Student: How does a small protein grip a site that mixes a strand's polar backbone, greasy side chains and charged groups? The target is a DUF5615 domain-containing protein from Runella, and the binder is a 63-residue minibinder.

Target: MKFLLDENLPSYYSEVFCIDKNHEGFHVSDYGLTNTPDDVIRVFAQANGFTIVTFDLDFSRLAALNNEAKPSVLTFRTSKMSKTFLKSFVENHLSELLPYLETGATVTVDDRKIRIKQLPF

Starting binder: QRLKIIPEDDPEDLRLARRIVRFLRKYRNDKSPMLDELWDLFMMGEIREAMRLLEIAKRRFAQ

Computed backbone of the complex, before any changes:
């Protein structure tokens, strides 16, 4: 699965998604999409088969508003974010989330839980 | 450190989701912070507060 990290995440965090050979991690800067409106990034992600990874709920809102199953959005609303935390999350949870992300979902992660909402709404 | 995974399957939450999304689609060009807060509360699982804010938003945007 391909993951596209939003501008609000450090670009080198994308490496976390490359540890498993079945996945690839990218950052919006890899495609010259820094300082780009979120809806343009959403269309790009949809057209290229990306799951969006972000710190805010703006992409999940856009996914809901567009009445389409893709792109899937993985949103972190945790009190802490580090490369180590993201690596632990991917190791512990990503495999269970893949069926939802492949079908089309918004996934919201906080310090205690992972909420999955199927797309389209 | 295993987080609890909550798939959305509660019928009441699904009905609320559709109501909130329908409302946000109707006002998608409106830049009110109230609509942003409504979405945030819903997505974070603050269902009672999201329901309360939806009723306030309906009155505000009805006129």

Tutor: Buried polar groups need partners, and nonpolar surfaces need a matching shape. Here the binder's strand pairs with target Arg112, Ile114 and Ile116, while its two helices meet the target helix spanning Leu57 to Leu65. All structures and binding outcomes here are computed, not measured. Each trial swaps binder residues in the best design so far, the parent.

Student: How does p.Leu3Gly affect the bound state?

Tutor: It is predicted to destabilise it. In the binder's opening loop, Leu3 rests against target Phe89, Arg112, Lys113 and Ile114. Glycine only grazes the area, probably leaving nonpolar surface uncovered.

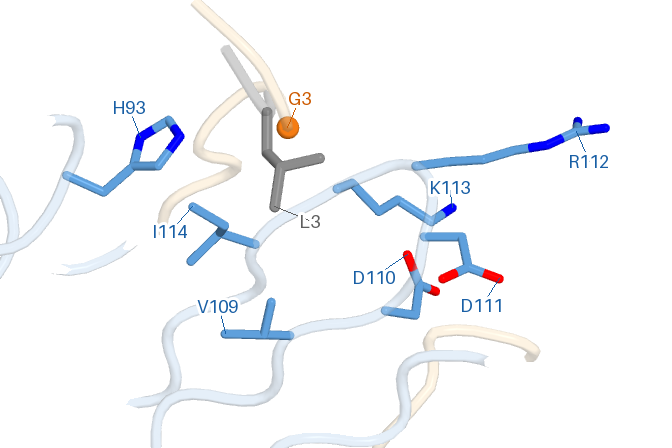
p.Leu3Gly near target His93 and Ile114, with the old side chain gray, the new orange and target residues blue. Only one of the repeated predictions is pictured each time, with dashes for its possible hydrogen bonds; some don't hold up in repeat predictions, and the text doesn't count them.

Student: Is p.Met43Gln harmful or helpful?

Tutor: Harmful, in the model. Met43, in the binder's second helix, touches target Leu57 and Lys117. Glutamine keeps only Leu57, and its amide may suit that greasy neighbour poorly.

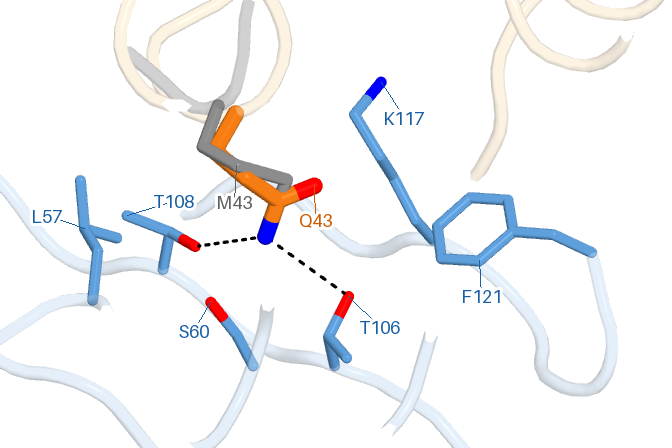
p.Met43Gln with target Leu57 and Lys117.

Student: Would p.Leu35Asp with p.Met44Asn mature affinity?

Tutor: No, predicted affinity erodes. Both sit in the second helix. Position 35 only brushes target Arg61 either way, while Asn44 gives up methionine's contacts with target Leu57 and Arg77. That loss may matter, but neither swap is isolated.

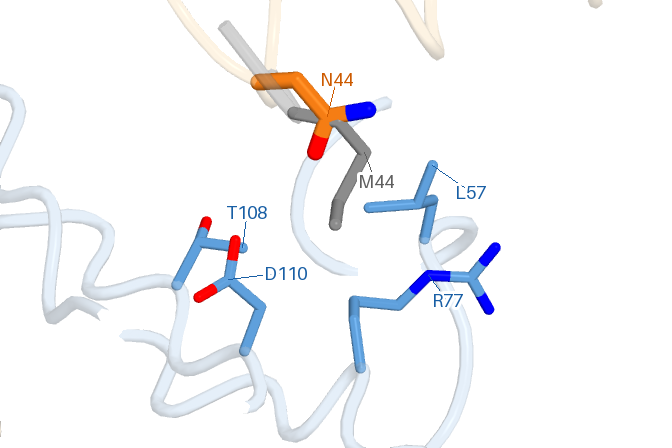
p.Met44Asn with target Leu57 and Arg77.

Student: Does p.Leu3Asn tighten or loosen the complex?

Tutor: It loosens the modelled complex. Asparagine hydrogen-bonds to the backbone of target Asp110 and still meets Ile114, but loses Phe89. Together with glycine, this suggests the position needs nonpolar bulk.

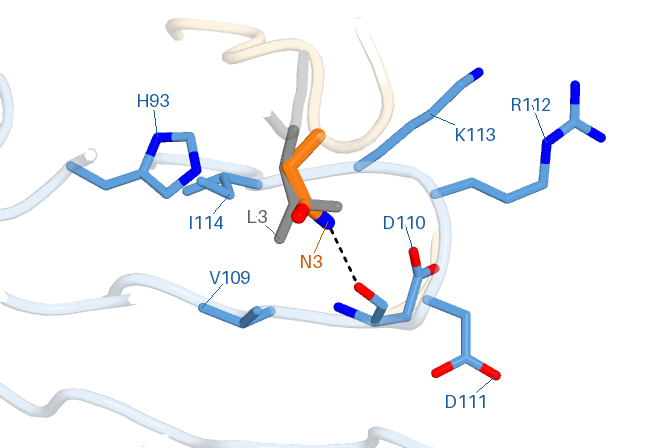
p.Leu3Asn with target Asp110 and Ile114.

Student: What does p.Arg2Pro do to the bound state?

Tutor: Its predicted stability is essentially unaltered. Proline loses this loop arginine's hydrogen bond to the backbone of target Asn92 and most of its contact with His93, so these seem dispensable.

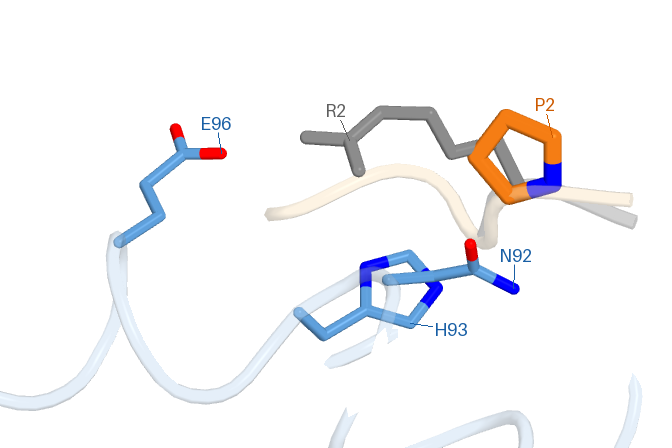
p.Arg2Pro with target Asn92 and His93.

Student: Does p.Lys4Gln help or harm?

Tutor: Neither; it is computed as roughly neutral. This strand residue bonds to target Arg112 and Ile114 through its backbone, which glutamine does equally well.

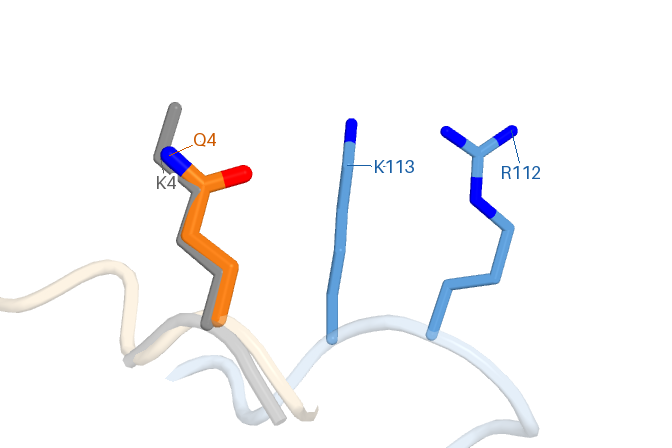
p.Lys4Gln with target Arg112 and Lys113.

Student: Are p.Lys4Met and p.Met43Trp together affinity-maturing?

Tutor: No, they lower expected affinity. Met4 preserves the strand pairing. Trp43 reaches further, adding target Ser60, Arg61, Ala64 and Thr106, but binder Trp39 loses its hydrogen bonds to target Leu57 and Ser60. The big ring may crowd its neighbour, though the pair leaves the cause uncertain.

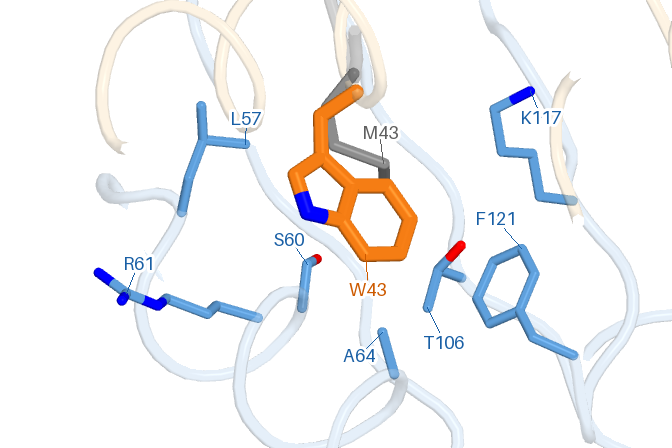
p.Met43Trp with target Leu57, Ser60, Arg61 and Ala64.

Student: Is the complex tighter or looser with p.Lys4Glu and p.Asp40Glu?

Tutor: Tighter, by prediction, and this becomes the parent. Glu4 keeps the backbone bonds. In the second helix, Glu40 still touches target Leu57 and, being one carbon longer, reaches a salt bridge with Arg77. Glu4 may also suit nearby target Arg112 and Lys113, so neither swap gets sole credit.

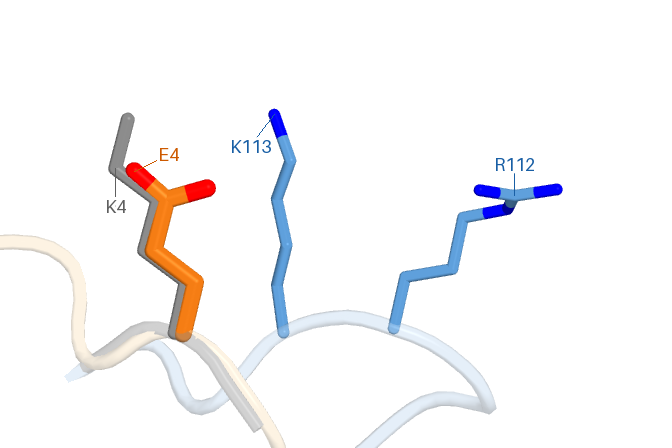
p.Lys4Glu with target Arg112 and Lys113.

Student: How does the bound state respond to p.Met43Phe?

Tutor: It is stabilised in the model, so Phe43 is carried forward. The ring keeps target Leu57, drops Lys117 and adds Ser60, Arg61, Thr106 and Phe121. A flat, nonpolar group smaller than tryptophan seems to fill this space well. Binder Glu8 also gains a salt bridge with target Lys117.

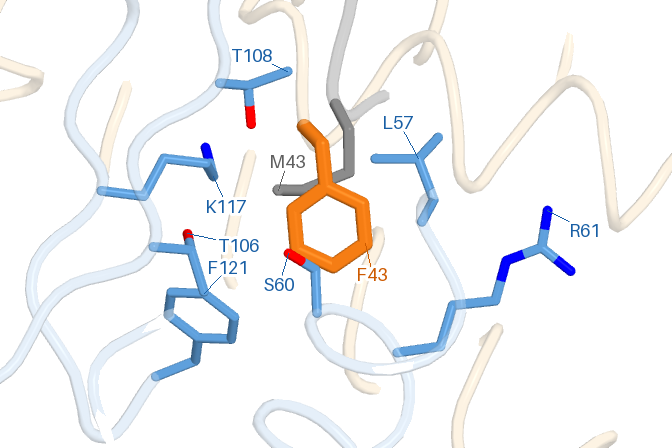
p.Met43Phe with target Leu57, Ser60, Thr106 and Phe121.

Student: Is p.Ile5Val helpful or harmful?

Tutor: Neither, the prediction says. The shorter strand residue loses target Leu97 but retains Glu96, Ile114 and Ile116, which apparently suffices. The parent keeps isoleucine.

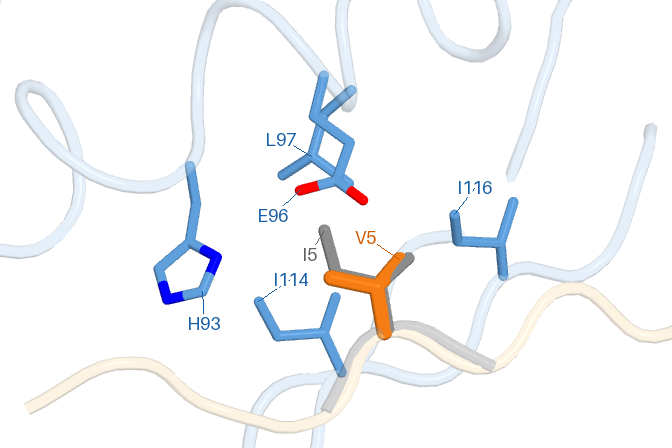
p.Ile5Val with target Leu97, Ile114 and Ile116.

Student: Would p.Glu4Ser mature affinity?

Tutor: No, predicted affinity stays flat. The backbone bond to target Ile114 survives. Since the charge here seems unnecessary, Glu40 is the likelier source of the earlier gain.

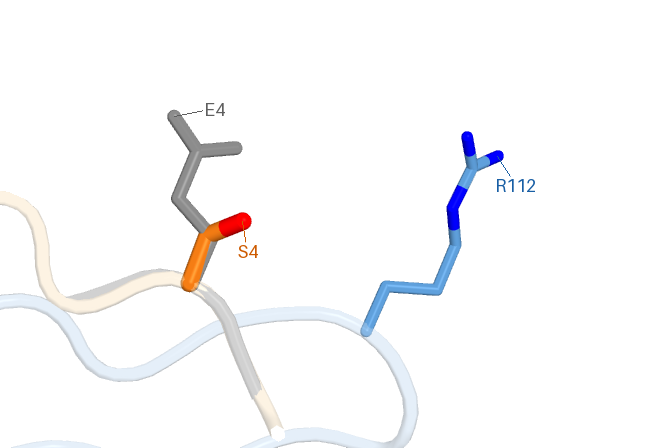
p.Glu4Ser with target Arg112.

Student: Do p.Val21Phe and p.Phe43His tighten or loosen things?

Tutor: They loosen the computed complex. In the first helix, Phe21 adds target Ala64 and Leu65 to valine's contact with Phe121, while binder Arg25 loses hydrogen bonds to target Ala64 and Asn67. His43 bonds to the backbone of target Ser60 but loses Arg61, Thr106 and Phe121. Either crowding at 21 or polarity at 43 could be responsible.

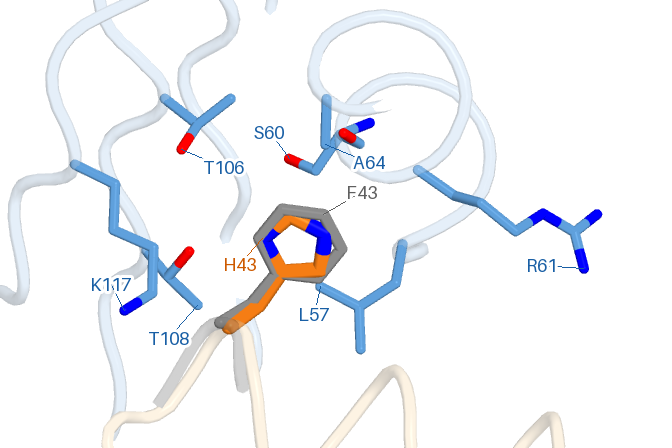
p.Phe43His with target Leu57, Ser60 and Arg61.

Student: What is the impact of p.Ile6Gln with p.Asp36Gln?

Tutor: The modelled bound state is destabilised. Gln6 maintains strand pairing and contact with target Arg115, but no longer lies against Lys113. Gln36, in the second helix, loses aspartate's salt bridge to target Arg61. This trial cannot separate the two.

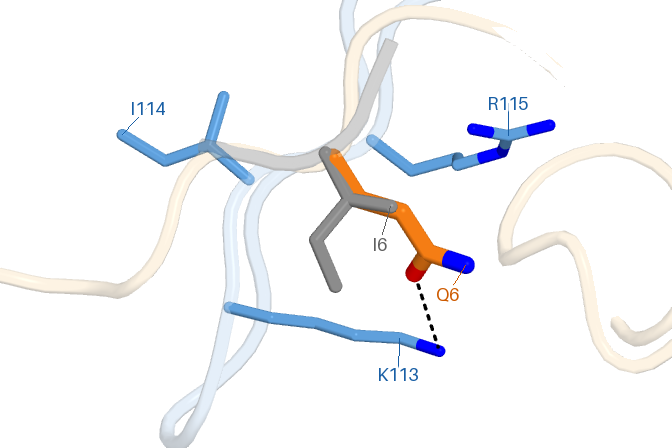
p.Ile6Gln with target Lys113, Ile114 and Arg115.

Student: Does p.Pro7Val harm or help?

Tutor: It is predicted to help, and joins the parent. Proline touches target Tyr100; valine touches both Tyr100 and Ile116. Its branched shape also suits a strand, which may contribute. Elsewhere, binder Met44 and Gly45 gain hydrogen bonds from their backbones to target Lys113 and Arg115.

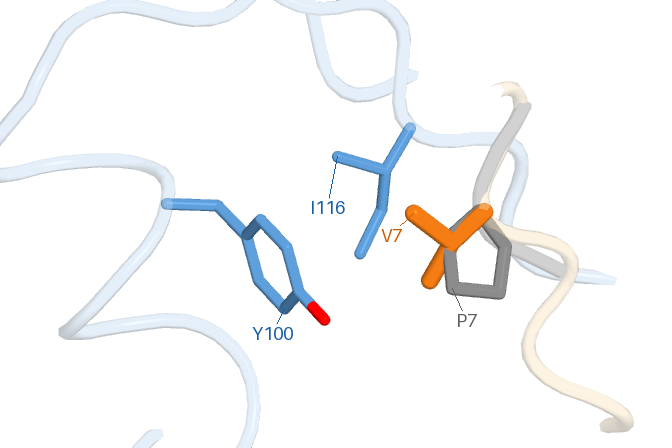
p.Pro7Val with target Tyr100 and Ile116.

Student: On this parent, is p.Arg2Pro affinity-maturing?

Tutor: No, expected affinity stays level. Neither arginine nor proline now makes lasting contact with the target.

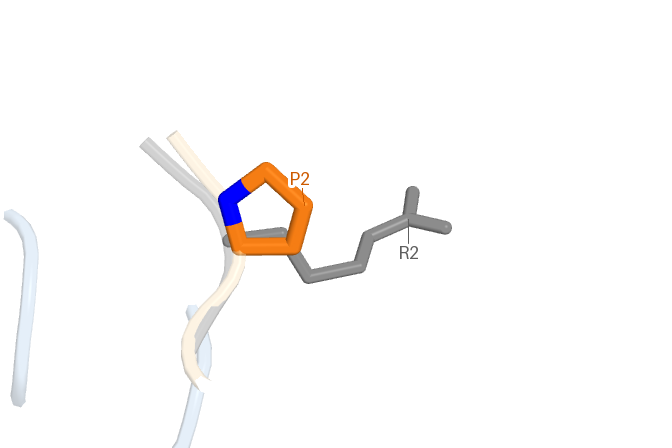
p.Arg2Pro, with no target residue close enough to draw.

Student: And does p.Ile5Val now tighten or loosen the complex?

Tutor: Neither; the model is about as tight as before. Valine loses target Glu96 but holds Ile114 and Ile116, probably the contacts that count.

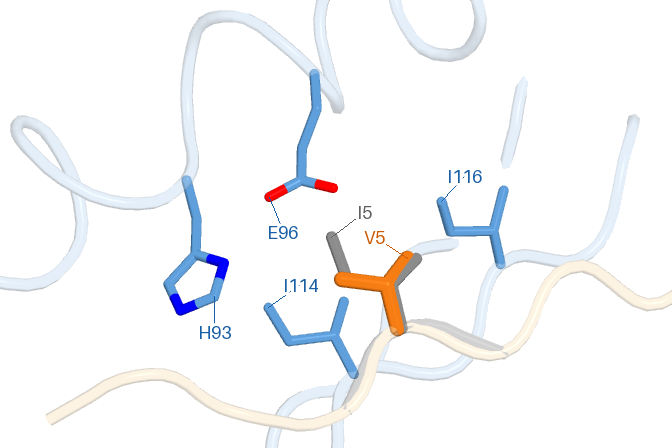
p.Ile5Val with target Glu96, Ile114 and Ile116.

Student: How does p.Asp36Ser affect the bound state?

Tutor: Predicted stability hardly changes, although the salt bridge to target Arg61 disappears. That points toward Gln6 as the problem in the earlier pair, though serine is not glutamine and the parent has changed.

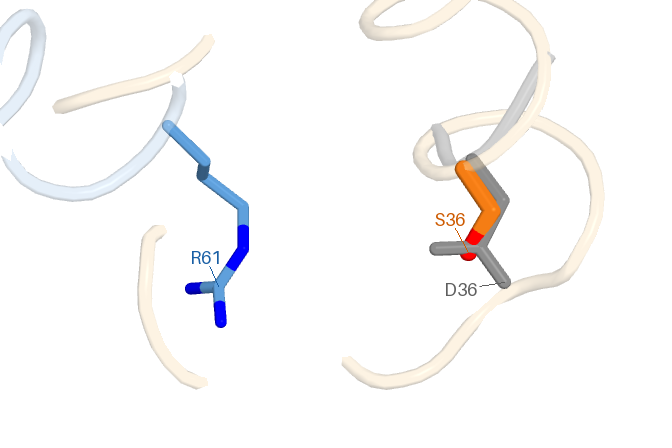
p.Asp36Ser with target Arg61.

Student: Is p.Ala17Ser harmful or helpful?

Tutor: Roughly neutral, as computed. This first-helix alanine has no stable target contact. Serine gains a hydrogen bond to target Lys117, while binder Arg18 loses contact with target Phe121, perhaps cancelling any benefit.

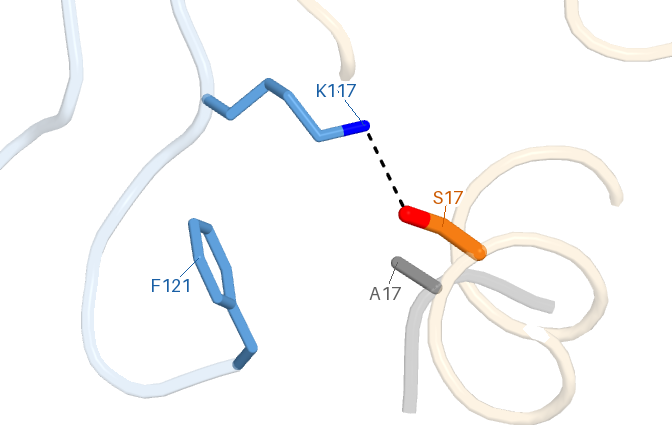
p.Ala17Ser with target Lys117 and Phe121.

Student: Would p.Phe43Lys mature affinity?

Tutor: No, predicted affinity falls sharply. Lysine hydrogen-bonds to target Thr106 and Thr108 but loses the ring's contacts with Arg61 and Phe121. Binder Met44 and Gly45 also lose their hydrogen bonds to the target. Placing a charge in this partly greasy space probably costs more than the new bonds repay.

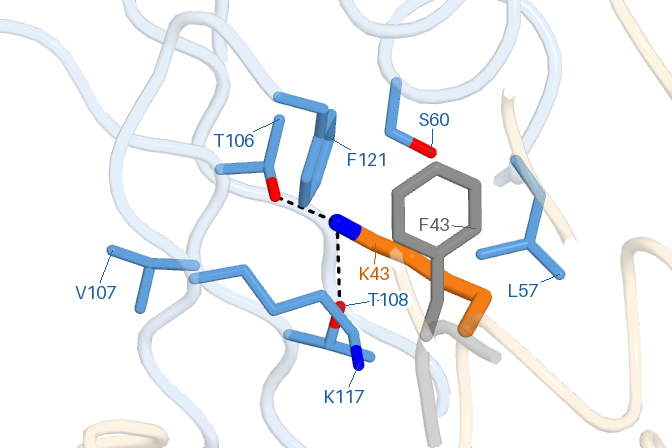
p.Phe43Lys with target Leu57, Thr106, Thr108 and Phe121.

Student: Which design is best overall?

Tutor: The one carrying p.Lys4Glu, p.Pro7Val, p.Asp40Glu and p.Met43Phe. It is predicted to bind far better than the start, with a confidently modelled interface.

Its sequence: QRLEIIVEDDPEDLRLARRIVRFLRKYRNDKSPMLDELWELFFMGEIREAMRLLEIAKRRFAQ

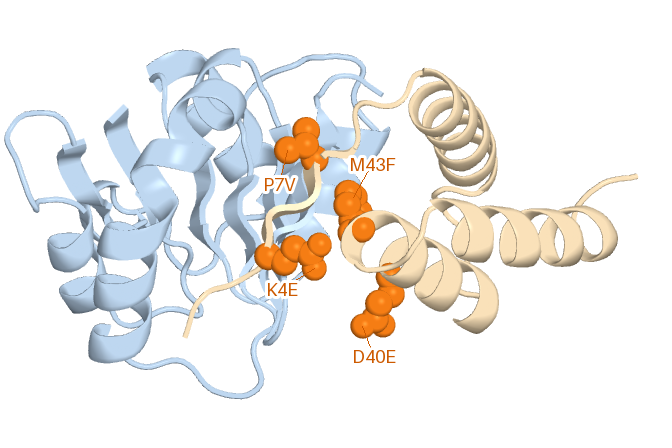
The final complex, with the target pale blue, the binder pale orange and side chains that differ from the start as orange spheres.

Student: So what does this target want from a binder?

Tutor: The predictions favour a strand whose backbone pairs with target Arg112, Ile114 and Ile116, supported by nonpolar side chains: leucine at binder position 3, isoleucine or valine at 5, valine at 7 and probably isoleucine at 6. In the second helix, they favour phenylalanine at 43 against target Leu57 and Phe121, and probably glutamate at 40 to reach target Arg77. Binder Trp39 and Met44 also cover much of the site, though neither is tested alone. Binder positions 2, 4, 17 and 36 tolerate the single swaps tried.

The predictions argue against glycine or asparagine at 3 and polar side chains at 43, especially lysine, with tryptophan there also suspect. At those two positions, new hydrogen bonds do not appear to replace well-fitted nonpolar contact.